# A nanobody against a Chlorobiaceae protein-tyrosine-phosphatase

Target, a protein-tyrosine-phosphatase from Chlorobiaceae: MCVKTTEGRCTVCIHVMFICYENICRSPMAEGIFASLLRRHGLLEYFEVSSAGTVAYQEGSTPDERAIASAVRFGVDISSFRASGLDGDDLQLCDWIFVMDHENHRDVSRLLRPEHADKLYLVMDFVDGCAGQEITDPYYGSADGFDRVARDLFMASEQILLRMFDYYPDLALQAEPFETFQRQERSGD

Starting nanobody, numbered sequentially rather than by an antibody scheme: QVQLVESGGGLVQPGGSLRLSCVDSRSTSSPKLMNWYRQAPGKERELVAALIRSGKAAYADSVKGRFTISRDNAKNTVYLQMRDLKPEDTAVYYCNLIYSLFGGDSPWGQGTQVTVSS

A model of the two together, with the target as the first chain:
């Protein structure tokens, strides 16, 4: 199925990557939260959503147990995810690249070819009043830090998807209806 | 219990026009996504128009160029202006207003019947 940009260009699949340092805390949560939002609207089939780390230190590891626990409290299961170091070739194929902090931004910027530089975003830039703010690494903090990360990513994910509807107007037409058909049948009117 | 109210349907000849309205009497906030669906007898409900809060709209191919979705923020009302109506447009039309993409199910109203016959 073809999804058209505002300029009329069709794409079969929208490639989205979330990036943090080691891919065990922030970026797997972002991947899971964004994928869950897409799934809720029947949009996941139009996307390839992934996450990676700017370093490959944790290659193959599951996410931090605190990130898993936090995601579950928000209805998202990331327990099967495996950490991966960023592949420069995969990076160039992305349509949207989201980083958590300014260090991530600098590291990714060095790997991107200039013609792709406009695809790189700080994730909190999408939240009104939060431009330039970071989602800081919760690794050395308390479990509350992971819940703050989750809340921020939920907020950002909604705004990101709305921006994508602006960029791909036909994507909004692909959004599946809610479970409301059952309510109409039950009401009998 | 508050629900969406669709109105403006009726019987019209081919080539005619109707403007459907949708009001959520509970809400004073702007929806993030606004949709019109239709369901003909024996068919599945289909999405015919979507309007994003930014003002951008998208339309199913079957209605593109003939239908226009819009919103009046002052009246908290979403419209579907239908022109050049055809017999295949005959259906019950339902609106759907989404205030949060992570929110629960949006309630459906009763819909408004549009009948196009010669």
């Amino acid at each position: 199925m073809c999804v058209k940009t505002t300029e009329g260009r069709c794409t079969v699949c929208i490639h989205v990557m979330f990036i943090c340092y080691e891919n065990i805390c922030r970026s797997p949560m972002a991947e899971g939260i964004f994928a869950s939002l897409l799934r809720r609207h029947g949009l996941l089939e139009y996307f390839e959503v992934s996450s990676a780390g700017t370093v490959a230190y944790q290659e193959g590891s599951t996410p931090d147990e605190r990130a898993i626990a936090s995601a579950v409290r928000f209805g998202v299961d990331i327990s099967s995810f495996r950490a991966s170091g960023l592949d420069g070739d995969d990076l160039q194929l992305c349509d949207w690249i989201f980083v958590m902090d300014h260090e991530n931004h600098r590291d990714v910027s060095r790997l991107l070819r200039p013609e792709h530089a406009d695809k790189l975003y700080l994730v909190m830039d999408f939240v009104d009043g939060c431009a330039g703010q970071e989602i800081t690494d919760p690794y050395y903090g308390s479990a509350d830090g992971f819940d703050r990360v989750a809340r921020d990513l939920f907020m950002a994910s909604e705004q990101i998807l709305l921006r994508m509807f602006d960029y791909y107007p036909d994507l909004a037409l692909q959004a599946e209806p809610f479970e409301t058909f059952q309510r109409q049948e039950r009401s009998g009117d | 219990q508050v629900q969406l109210v669709e109105s403006g349907g009726g019987l019209v000849q081919p080539g005619g026009s109707l403007r459907l309205s949708c009001v959520d009497s509970r809400s004073t906030s702007s929806p993030k996504l606004m949709n019109w669906y239709r369901q003909a007898p024996g068919k599945e409900r289909e999405l015919v128009a979507a309007l994003i809060r930014s003002g951008k709209a998208a339309y199913a191919d079957s209605v593109k160029g003939r239908f226009t979705i819009s919103r009046d923020n002052a009246k908290n009302t979403v419209y579907l202006q239908m022109r050049d109506l055809k017999p295949e447009d005959t259906a019950v039309y339902y609106c759907n207003l989404i205030y949060s993409l992570f929110g629960g199910d949006s309630p459906w109203g009763q819909g408004t019947q549009v009948t196009v016959s010669s």

All structures and binding outcomes described here were computed, not measured.

## CDR3 and the CDR2 contact with target D166

The first variant, F102→R in the binder's CDR3, was predicted to be very harmful. F102 had rested against the target's L37, F154 and E158, whereas the arginine variant could not be placed reliably. A charged group probably suited this largely nonpolar patch poorly, even with a glutamate nearby. The starting design remained the baseline.

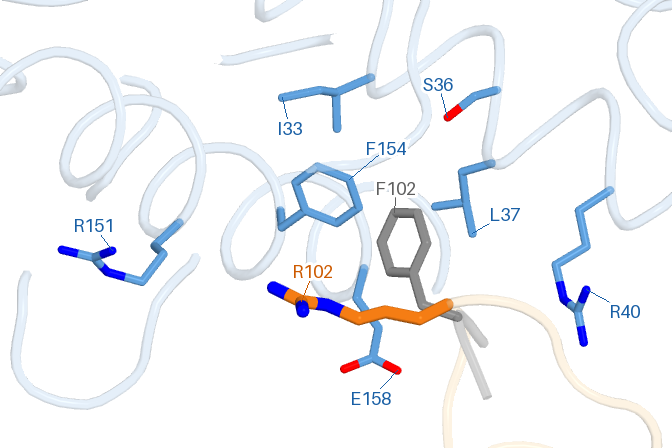
F102→R overlaid on the earlier pose near target L37, F154 and E158, with the old side chain gray, the new one orange and target residues blue. Each close-up shows one of several predicted models, with close polar atoms joined by dashes; the text counts only contacts that most of the models share.

In CDR2, S54→M was predicted to be harmful and was dropped. The serine had hydrogen-bonded to target D166, a role methionine's side chain could not fill, and M54 found no lasting partner. Binder I52 also lost touch with target A172.

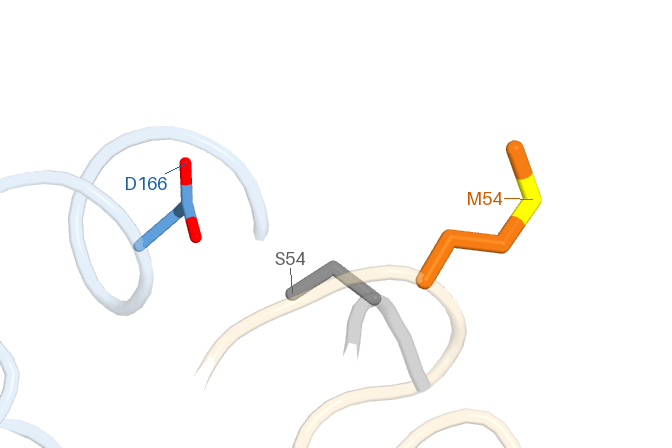
S54→M beside target D166.

The CDR3 swap S106→W was also predicted to be harmful. Serine and tryptophan both lay against target F178, so the larger side chain reached no new partner, though the contacts did not explain why it did worse. Serine stayed.

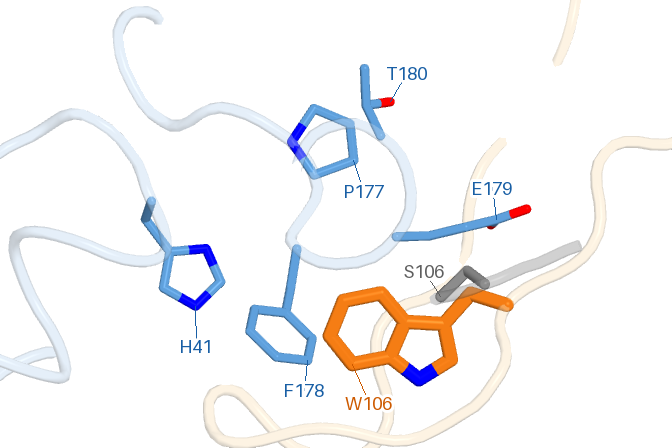
S106→W with target P177, F178 and E179.

Next door, D105→K was predicted to be helpful and became the baseline. The aspartate had sat against target E179, while the lysine leaned on P177 instead. Removing a negative charge from beside a glutamate plausibly relieved repulsion, although no salt bridge appeared and binder I52 slipped away from target A172.

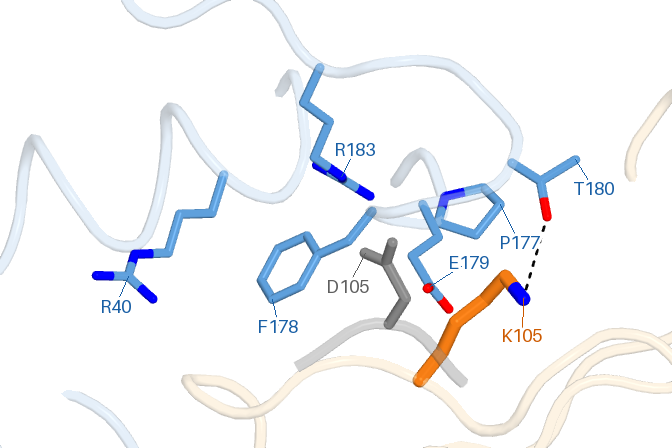
D105→K with target P177, F178 and E179.

G103→R, in the same loop, was predicted to be harmless but brought no gain, so it was not kept. Glycine had only grazed target F178, and arginine merely brushed F178 and T180. Binder K105 gained a salt bridge to target E179, perhaps offset by the loss of binder S100's hydrogen bond to target E158 and binder F102's packing against target R40.

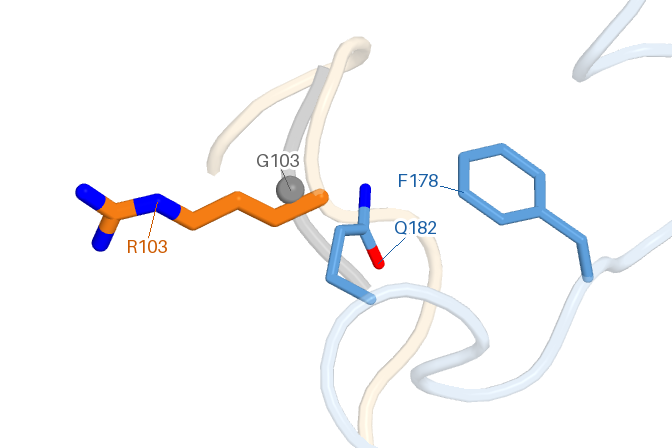
G103→R near target F178 and Q182.

## Nonpolar side chains against the target helices

F102→I was predicted to be harmful, and the baseline kept its ring. There, phenylalanine touched the target's L37, R40, F154, S157 and E158. Isoleucine preserved the backbone hydrogen bond to R40 but no longer packed against R40 or S157. Hydrophobicity alone was apparently not enough, and the smaller, branched side chain covered less of the site.

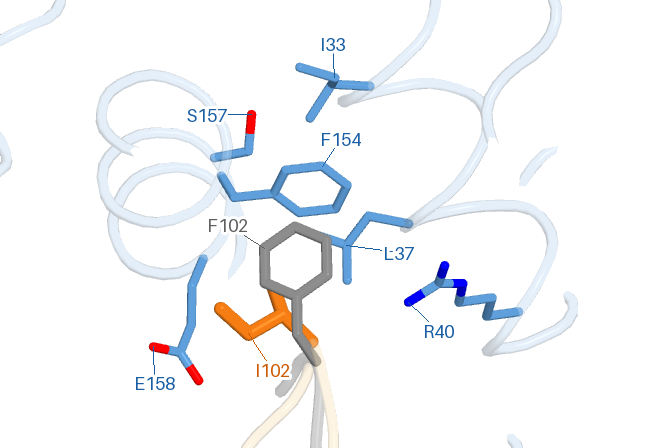
F102→I among target L37, R40, F154, S157 and E158.

Even the conservative CDR2 swap I52→L was predicted to be harmful and was set aside. Leucine kept isoleucine's contact with target F165 and added one with D166, while binder K105 left target P177. Placing a nonpolar group against an aspartate may have been unfavorable, but the contacts offered no firm explanation.

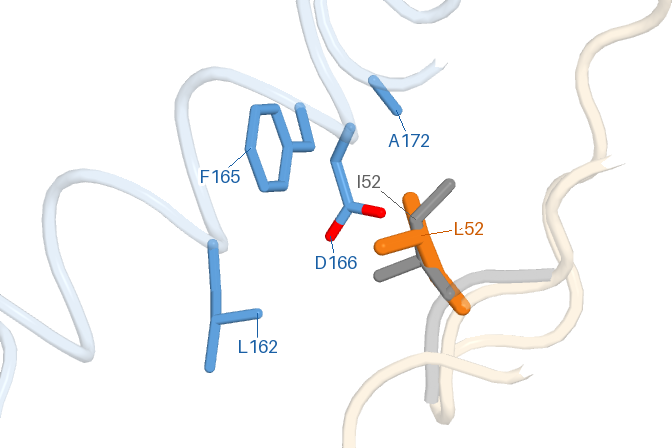
I52→L with target F165, D166 and A172.

Together, the CDR3 swaps S100→E and L101→F were predicted to be helpful, and both entered the baseline. Leucine had packed against the target's H41, E158, L161 and L162. Phenylalanine kept those partners and the backbone hydrogen bonds to H41 and E158, while extending to L37 and F165. Binder I52 also settled against target P169 and A172.

Position 100 looked less comfortable, since a hydrogen bond to target E158 gave way to a negative charge close to that same glutamate. Better filling by the ring may have outweighed the repulsion, but neither swap was tested alone.

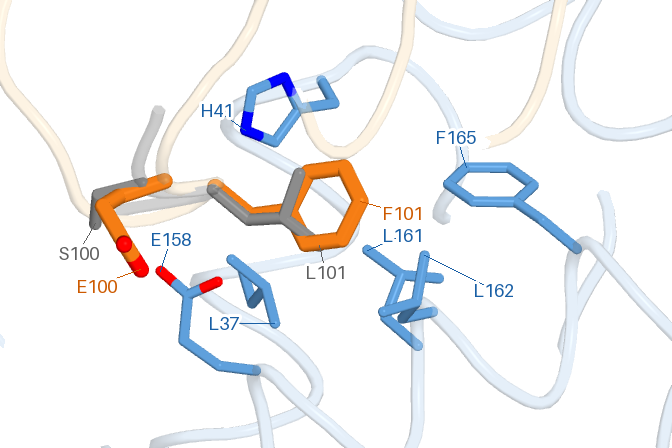
S100→E and L101→F with target L37, H41, E158, L161, L162 and F165.

## CDR2 and the core of the interface

Combining I52→A with S54→H was predicted to be very harmful, and neither was retained. Isoleucine had spanned the target's F165, P169 and A172, whereas alanine scarcely reached F165. Histidine lay against target D166 without serine's hydrogen bond. Either loss could have mattered, and their shares could not be separated.

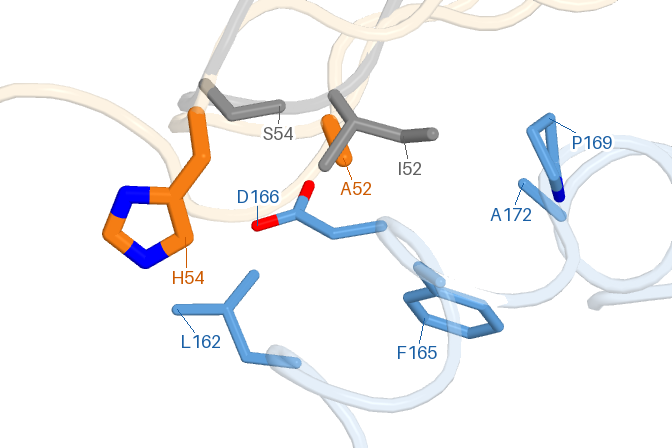
I52→A and S54→H with target F165, D166, P169 and A172.

For G104→S in CDR3, the prediction was a harmless swap with no benefit, and the baseline stood. Both residues only skimmed target F178, suggesting that the position contributed little directly. In CDR2, K56 picked up target P169 as I52 let go of target A172.

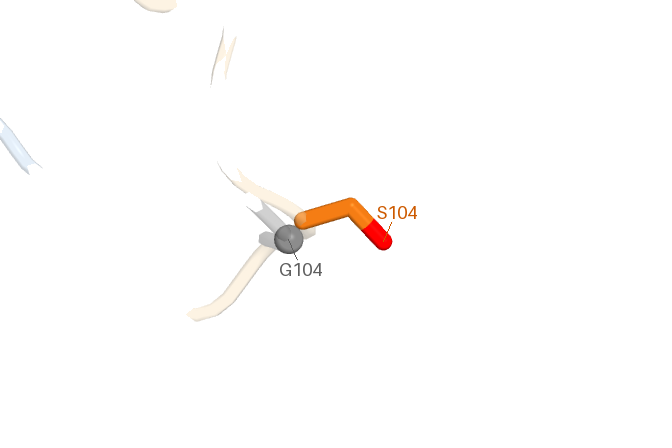
G104→S, with no target residue close enough to be drawn.

The CDR3 pair N96→M and F101→H was predicted to be very harmful and was discarded. N96 had touched target P177, and F101 had filled the site lined by the target's L37, L161, L162 and F165. No dependable binding arrangement emerged for the variant. A smaller, polar ring would be expected to suit that site poorly, though the methionine may also have been responsible.

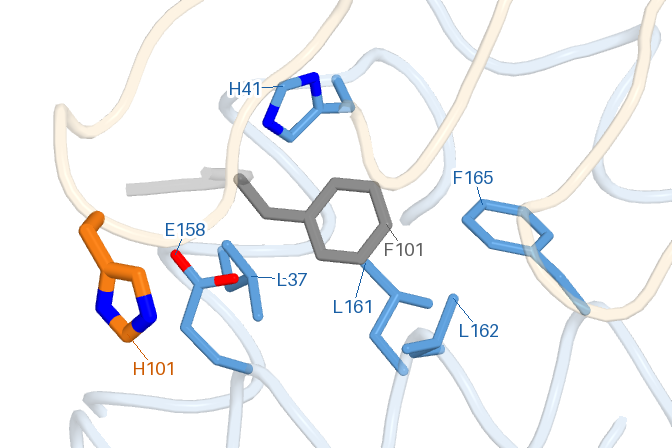
F101→H overlaid on the earlier pose among target L37, H41, L161, L162 and F165.

A50→Y with K56→M, both in CDR2, was likewise predicted to be very harmful, leaving the baseline unchanged. A50 had sat against target A172, while K56 had hydrogen-bonded to target T6 and the backbone of D166. The variant's position on the target was uncertain. Tyrosine may have crowded a tight spot, and methionine lacked lysine's hydrogen-bonding amine, but neither effect was isolated.

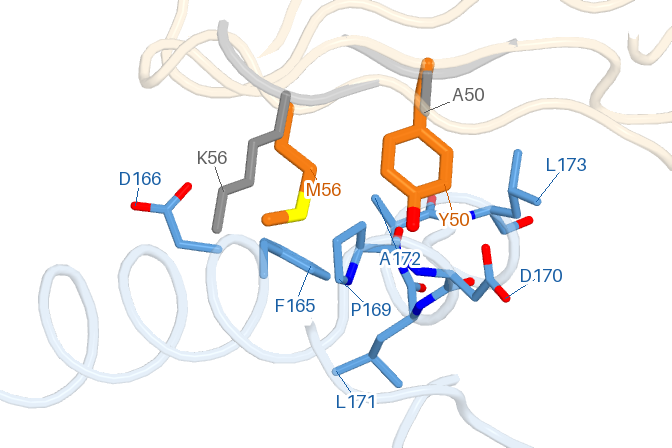
A50→Y and K56→M overlaid on the earlier pose near target D166, P169, A172 and L173.

## CDR1 and the contacts around target D166

In CDR1, N35→I was predicted to be very harmful and was not adopted. Asparagine had made only a glancing contact with target A172, and isoleucine just brushed A172 and A175. Such faint contacts did not account for the penalty. The asparagine may instead have supported the nanobody's own structure.

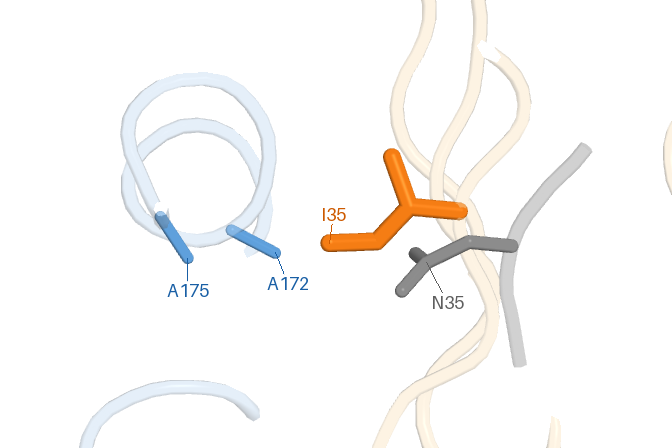
N35→I near target A172 and A175.

The CDR2 swap K56→P was predicted to be very harmful too, so lysine remained. Its hydrogen bonds to target T6 and the backbone of D166 had no counterpart in the variant, which could not be docked convincingly. Like the earlier methionine, proline removed the side-chain amine, and it may also have strained the loop.

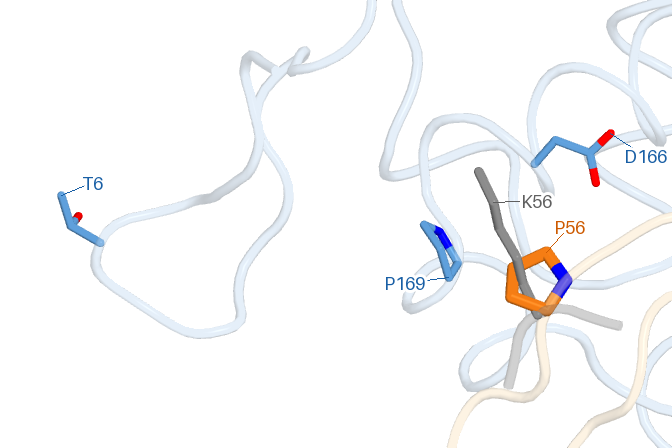
K56→P with target T6, D166 and P169.

A variant joining L33→M in CDR1 to F102→Y in CDR3 was predicted to be very harmful and went no further. Binder L33 had packed against target F165, and F102 against the target's I33, L37, F154, S157 and E158. The variant yielded no trustworthy model of the complex. Tyrosine's hydroxyl may have pointed into nonpolar surroundings, but the loss of the leucine could equally have been the cause.

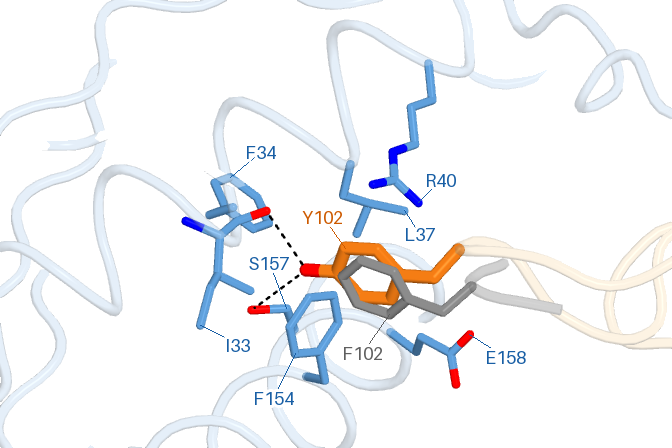
F102→Y among target I33, L37, R40, F154, S157 and E158.

Back in CDR2, S54→K was predicted to be very harmful and was rejected. Serine's hydrogen bond to target D166 gave way to no reliable binding mode, although lysine might seem a natural partner for aspartate. Alongside the methionine and histidine variants, this suggested that a short hydrogen-bonding side chain mattered more here than opposite charge.

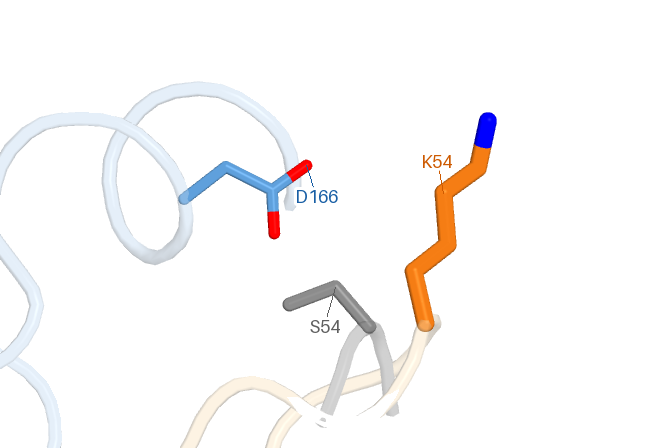
S54→K beside target D166.

## The site between target L37 and F154

F102→W in CDR3 was predicted to be helpful and became the baseline. Tryptophan retained phenylalanine's packing against the target's I33, L37, F154 and E158, along with its backbone hydrogen bonds to R40 and E158. It added packing against S36 and R40, and hydrogen bonds to S157 and the backbone of F154. Binder F101 also gained a backbone hydrogen bond to target R40, while framework Y37 lost target P177.

The indole apparently combined a broad nonpolar face with a well-placed NH donor. Arginine had offered donors with a charge attached, isoleucine too little surface, and tyrosine a donor in a different position.

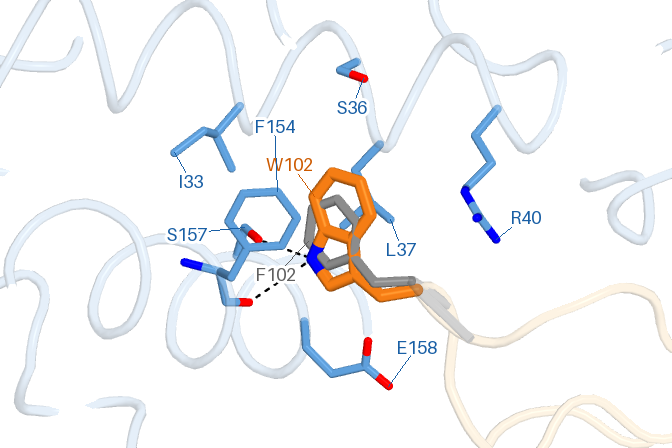
F102→W among target I33, S36, L37, R40, F154, S157 and E158.

## What the target wants from a binder

The best design carried S100→E, L101→F, F102→W and D105→K. It was predicted to bind far better than the starting nanobody, with a confidently modelled interface.

Final sequence: QVQLVESGGGLVQPGGSLRLSCVDSRSTSSPKLMNWYRQAPGKERELVAALIRSGKAAYADSVKGRFTISRDNAKNTVYLQMRDLKPEDTAVYYCNLIYEFWGGKSPWGQGTQVTVSS

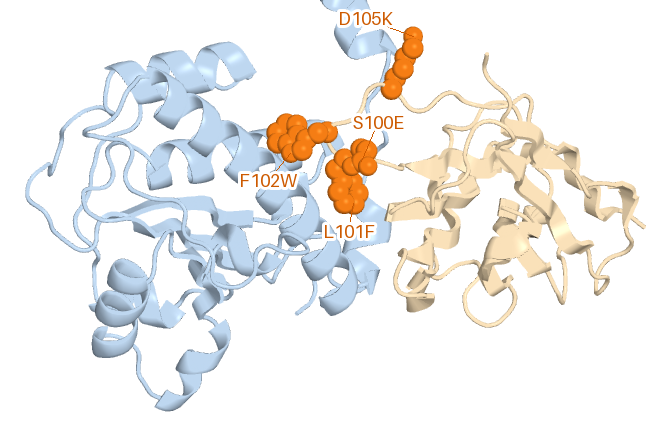
The final complex, with the target pale blue, the binder pale orange and side chains that differ from the start as orange spheres.

The predictions favored a CDR3 that pressed large aromatic side chains into the target's helices. Binder position 102 did best with tryptophan, reaching from target I33 and L37 to F154 and S157. At 101, phenylalanine covered target H41, L161, L162 and F165, though its gain was shared with E100, whose charge remained close to target E158. Backbone hydrogen bonds from these aromatic residues to target R40, H41 and E158 accompanied the packing, and binder K32 formed a salt bridge with target E158.

In CDR2, the predictions favored the original residues: alanine at 50 against target A172, isoleucine at 52 across target F165, P169 and A172, and serine at 54 and lysine at 56 hydrogen-bonding to target D166. Near the acidic target loop around E179, lysine was preferred to aspartate at binder position 105, although it made no steady contact in the final model. Positions 103 and 104 tolerated the swaps tried without benefiting.

The predictions argued against a charged or smaller side chain at binder position 102, longer ones at 54, proline at 56, tryptophan at 106 and isoleucine at 35, a position that proved sensitive despite hardly meeting the target.